Side-chain substitutions in a minibinder against a Dabb family protein

The starting design is a helical minibinder of 87 residues, modelled with its first two helices against a Dabb family protein from Geminicoccus. All structures and outcomes here are computed predictions, untested by experiment.

Target sequence: MIRHVVLFKPREDLRKGELQKIFDGLAALRHAIPGMVDFHGSENCSPEGLNRGYTHGFTIDFMDVKARDTYLVDPEHKALGEQLTAAADGGKGGLLVFDINLSDAH

Starting design: SLLERRLRELERLVRIAYENYEEFPPESGAHLNDTMFLIQKARRDPSYARKLLEAVRAHKKVIEEKGTPEQLELVRRQEKAAEKVAQ

Predicted complex (target, then binder):
Amino acid sequence: MIRHVVLFKPREDLRKGELQKIFDGLAALRHAIPGMVDFHGSENCSPEGLNRGYTHGFTIDFMDVKARDTYLVDPEHKALGEQLTAAADGGKGGLLVFDINLSDAH
Amino acid sequence: SLLERRLRELERLVRIAYENYEEFPPESGAHLNDTMFLIQKARRDPSYARKLLEAVRAHKKVIEEKGTPEQLELVRRQEKAAEKVAQ
């Protein structure tokens, strides 16, 4: 199982609900992308003061690499990814992506 | 634990269907995603066991109408395993 982690720096001028609409769109892809098991998006709730401006993020659990790769090339995902990049502080520089192989955790 | 053993057996049967999802009806992908999601939830919160059984049964209805006899046997085994989880 692959955990796809995205940390996100929103632009300060985003309208209320704009980011949530993007997250809702990504969550809905569970109905279309085989092996996309789970989506969680939220504000960063860490109390440690170590967020580096990444005040939001989401995770997606995929059954395997094939499911993750299908998601990456999906046209609806690509459209939402463009919206996310446009909503980010510094464009792509406001996204940090980290994939975890849950099978390698021992 | 008995619950964890039952969830592992259900997950094993669901993964067989997922690994062959292209041979299943087009609706099966979303059903298998929902079932796997609820297996993960039930590991942390056993109160999801009833919703998990309902998800397996919802997919079984699709396979009864559009699946092969082999696919129906697999989903009936999934239902049996999900019933044990919900005991």

On binder helix 1, R15 rests against target M63, and Y18 lies across target G35, M63 and D64, hydrogen bonding to the last. Binder Y21 meets target P34, and binder E22 forms a salt bridge with target K66.

On helix 2, binder N33 hydrogen bonds to the backbone of target R30, I33, G35 and M36, where a helix runs into a loop. Binder A30 touches target H31, and binder D34 pairs with target R30. Further along, binder M36 contacts target V37 and M63, while binder F37 and Q40 meet target D38 and M1, respectively.

Each step makes one substitution in the incumbent, the best design so far, and is judged against it.

Step 1. R15->G in helix 1 gives a far poorer predicted binder. The arginine lies against target M63, and with glycine no reliable binding arrangement emerges. Glycine both removes the side chain and tends to loosen helices, so either effect could contribute.

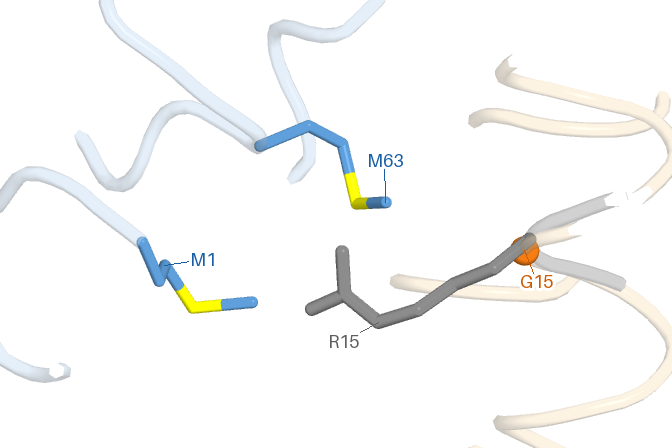
R15->G near target M1 and M63, with the old side chain in gray, the new residue in orange and the target's residues in blue. In every panel, a dashed line is a polar contact in that particular model; only those that persist from model to model count as bonds in the text.

Step 2. N33->V in helix 2 underperforms badly in silico, and the binder can no longer be placed with confidence. Asparagine's amide can donate and accept hydrogen bonds, which suits the exposed target backbone between R30 and M36. Valine's side chain does neither, a likely reason for the loss.

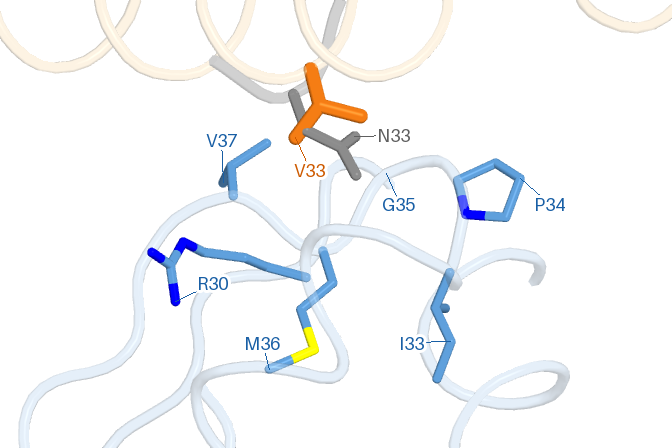
N33->V beside target R30 and the stretch from I33 to V37.

Step 3. Y21->I in helix 1 yields a better predicted binder, which becomes the incumbent. Both side chains lean on target P34, so the contacts alone do not explain the gain. A compact aliphatic group may simply fit the nonpolar proline ring more closely.

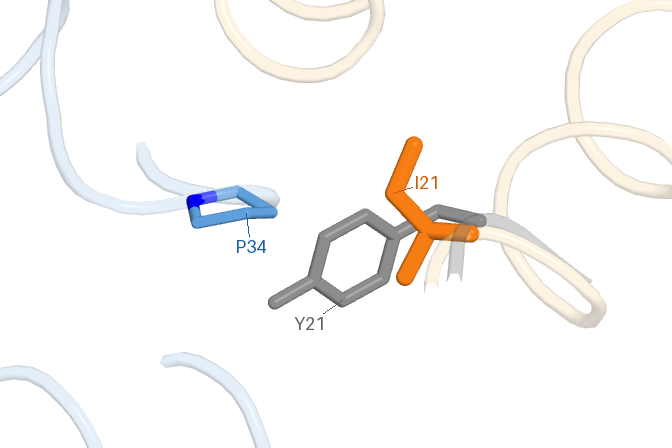
Y21->I next to target P34.

Step 4. F37->R in helix 2 leaves predicted binding about the same and is not kept. Arginine retains the contact with target D38 but brings its positive charge close to target R30. Any attraction to the aspartate may be offset by that repulsion.

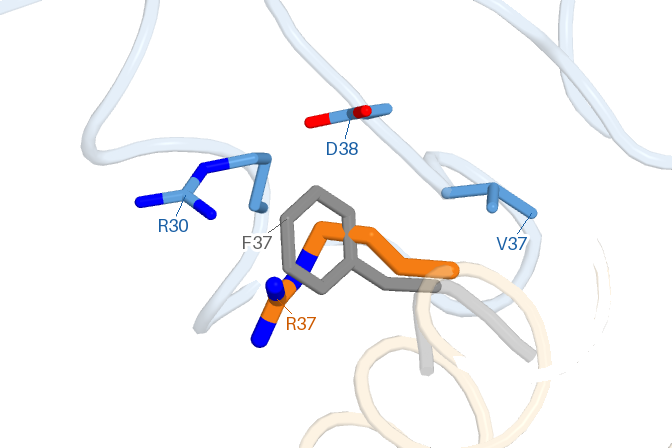
F37->R with target R30, V37 and D38.

Step 5. With M36->L in helix 2, the design is expected to be a weaker binder, so methionine stays. Leucine still reaches target V37 and M63, and no lost partner accounts for the result. Perhaps the flexible, unbranched methionine follows this hydrophobic surface better.

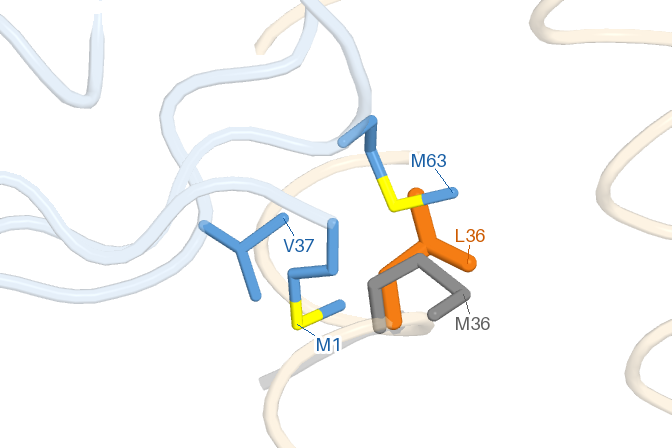
Binder M36->L among target M1, V37 and M63.

Step 6. Q40->N in helix 2 performs on a par with the incumbent in silico and is set aside. Glutamine rests on target M1, whereas the shorter asparagine only grazes target M1 and V37. Close packing here appears to contribute little.

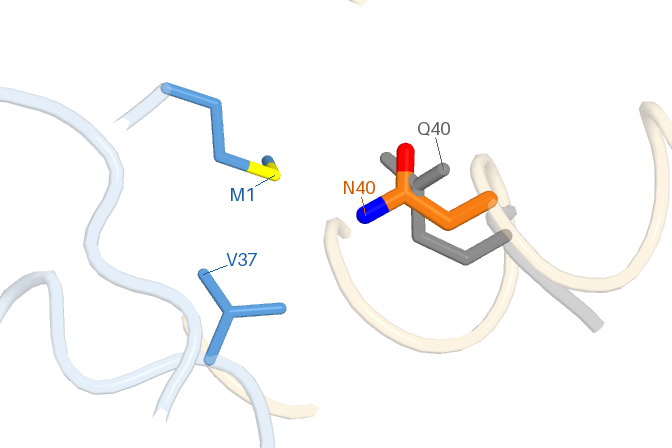
Q40->N near target M1 and V37.

Step 7. I63->V in helix 3 makes no appreciable difference to predicted binding, and isoleucine is retained. Neither residue has a lasting contact with the target. Elsewhere, binder N33 picks up packing against target G35, without evident benefit.

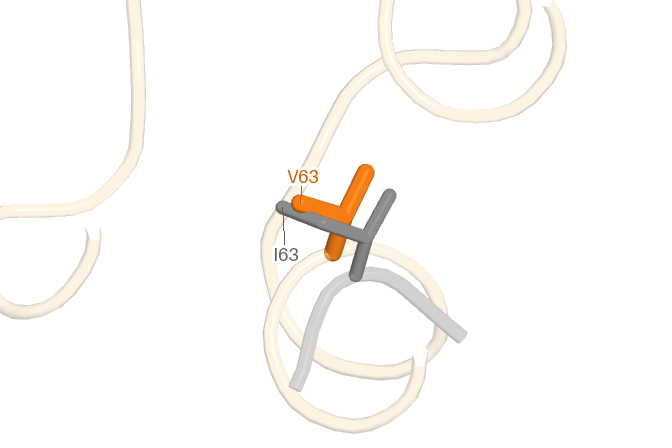
Binder I63->V, with no target residue near enough to show.

Step 8. F37->M in helix 2 outperforms the incumbent in silico and is carried forward. Methionine lies against target D38, as phenylalanine does. It may adapt to the surface more easily than a rigid ring, while avoiding the charge that arginine places near target R30.

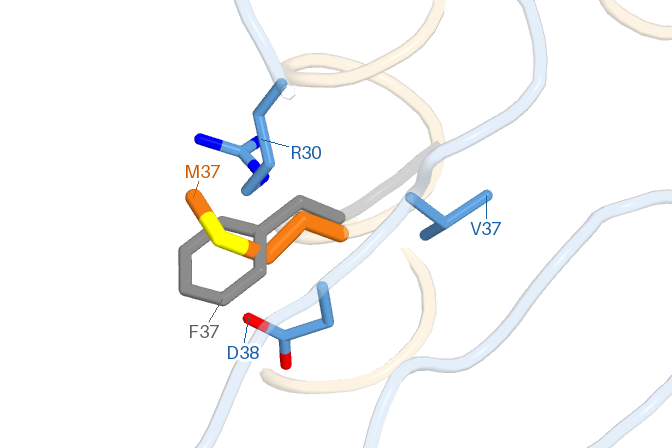
F37->M alongside target R30, V37 and D38.

Step 9. N33->I in helix 2 is expected to make a much weaker binder. Asparagine's hydrogen bonds to the target backbone give way to a complex too uncertain to interpret. Isoleucine is larger than valine, but the extra hydrocarbon apparently cannot replace a polar group.

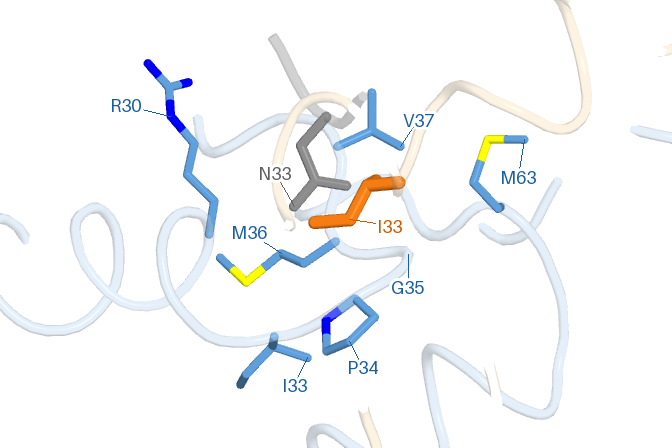
Binder N33->I with target R30, I33 through V37, and M63.

Step 10. D34->Q in helix 2 produces a poorer predicted binder. Aspartate forms a salt bridge with target R30, while neutral glutamine finds no consistent partner. The negative charge is probably what makes this position useful, and it stays.

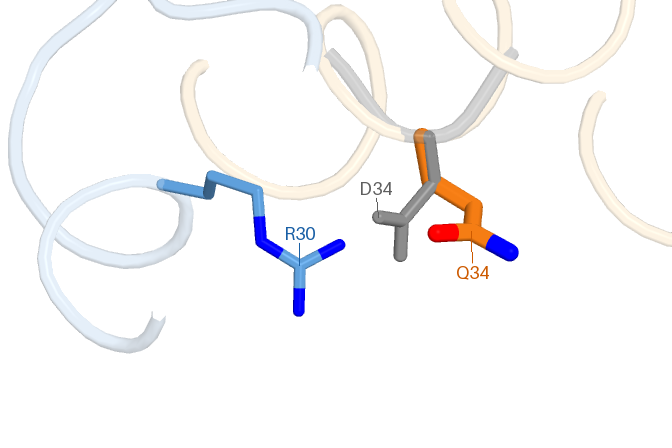
D34->Q opposite target R30.

Step 11. R15->N in helix 1 underperforms in silico. Asparagine only brushes target M63, where arginine packs, and a new contact between binder M37 and target V37 does not make up the difference. The setback is smaller than with glycine, but both suggest that this position benefits from a long, helix-friendly side chain.

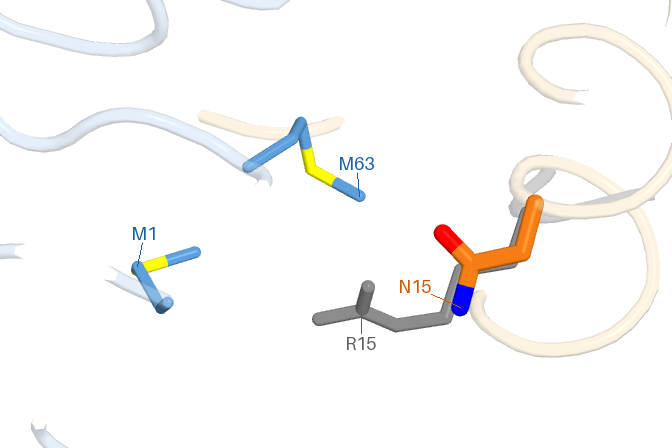
R15->N beside target M1 and M63.

Step 12. With G29->K in helix 2, the design is expected to be a stronger binder and takes over as incumbent. Glycine scarcely reaches target P34, whereas lysine settles against it, and binder M37 also gains contact with target V37. Lysine's methylene groups plausibly cover the proline ring, and replacing glycine may steady the helix too.

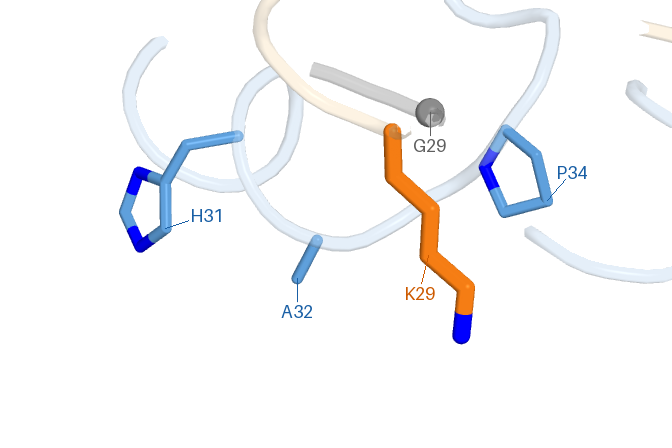
G29->K near target H31, A32 and P34.

Step 13. N33->F in helix 2 gives a much poorer predicted binder, with no dependable placement on the target. In the incumbent, asparagine bonds to the target backbone, and its own main chain bonds to target R30. Phenylalanine lacks the side-chain amide and may also be too bulky for the space.

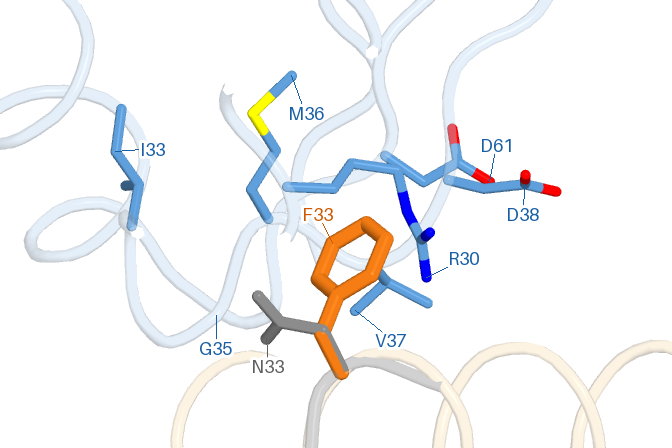
N33->F laid onto the earlier design's pose, with nearby target residues including R30, I33, G35 and M36.

Step 14. P69->E in helix 4 is about level with the incumbent in silico and is not adopted. Neither proline nor glutamate engages the target consistently, which may be why such different chemistry matters so little.

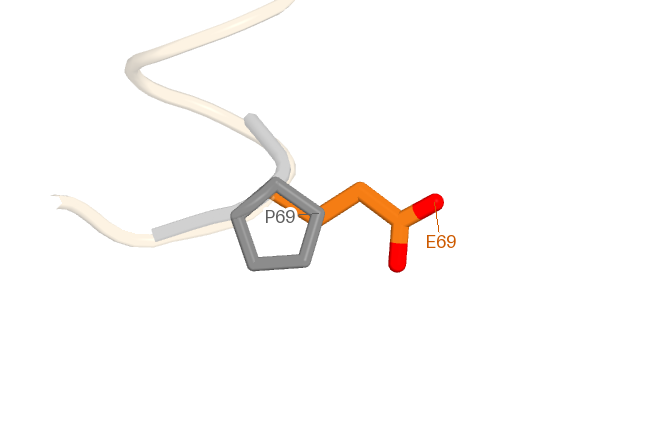
P69->E, with no target residue close enough to appear.

Step 15. N33->L in helix 2 underperforms by a wide margin in silico, leaving the binding geometry unresolved. Leucine resembles asparagine in size and branching but cannot reproduce its side-chain hydrogen bonds to the target backbone. Taken with valine, isoleucine and phenylalanine, this points to lost polarity as the shared problem.

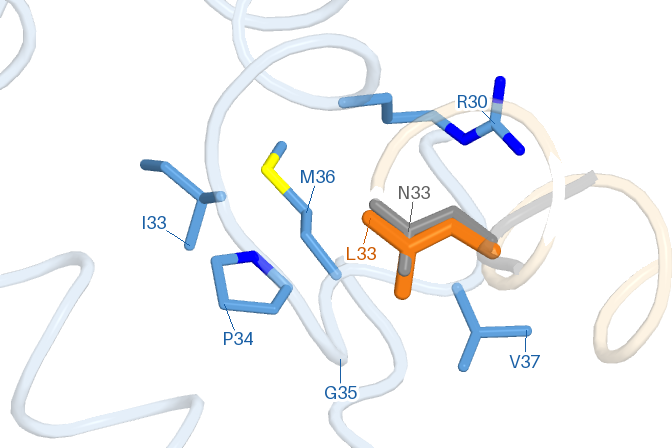
N33->L superimposed on the earlier design's pose, beside target R30 and I33 through V37.

Step 16. Y18->N in helix 1 results in a poorer predicted binder. Tyrosine spans target P34, G35, M63 and D64 and hydrogen bonds to D64, while asparagine keeps only M63. Binder N33 gains packing on target G35, and binder M36 on target M1, but these seem insufficient to replace the broad ring and its hydrogen bond.

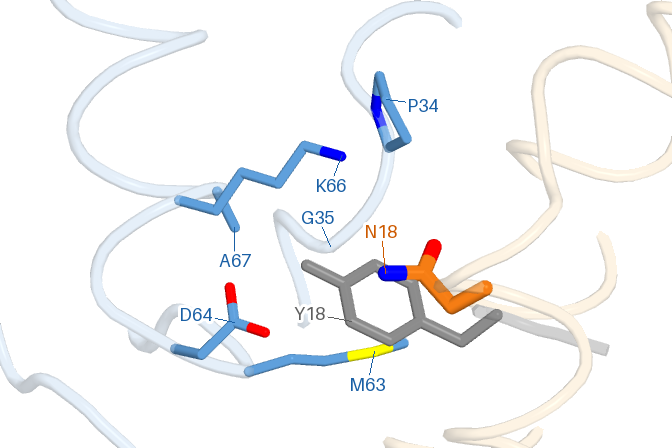
Y18->N among target P34, G35, M63, D64, K66 and A67.

The best design overall is the incumbent from step 12, which combines Y21->I, F37->M and G29->K. It is a far better predicted binder than the start, and its interface is modelled with confidence.

Final design: SLLERRLRELERLVRIAYENIEEFPPESKAHLNDTMMLIQKARRDPSYARKLLEAVRAHKKVIEEKGTPEQLELVRRQEKAAEKVAQ

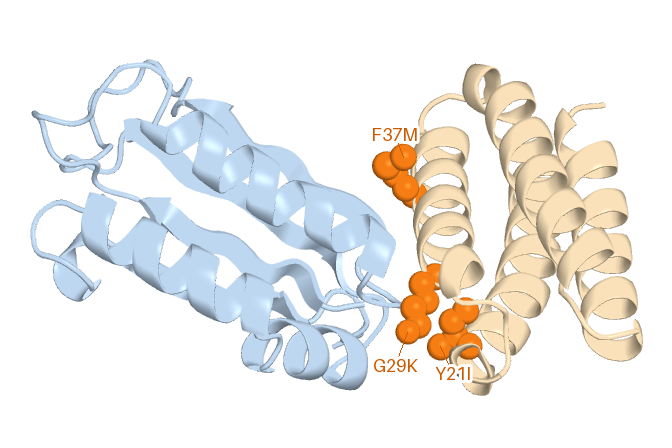
The final complex, with the target in pale blue, the binder in pale orange and the side chains from Y21->I, G29->K and F37->M as orange spheres.

Against this target, the predictions favor hydrogen bonds to exposed backbone, surrounded by well-fitted packing. Binder N33 supplies those bonds, and every hydrophobic replacement tried sharply weakens predicted binding. Around target M63, they favor a long arginine at binder position 15, a broad, hydrogen-bonding tyrosine at 18 and a flexible methionine at 36. Target P34 is best served by isoleucine at binder position 21 and lysine at 29, target V37 and D38 by methionine at binder position 37, and target R30 by a negative charge at binder position 34.

The binder changes to avoid, on these predictions, are removing the amide at 33, shortening 15 or 18, neutralizing 34 and putting leucine at 36. The substitutions tried at 40, 63 and 69 matter little, so the preferred design keeps its polar anchors and refines the fit of the side chains around them.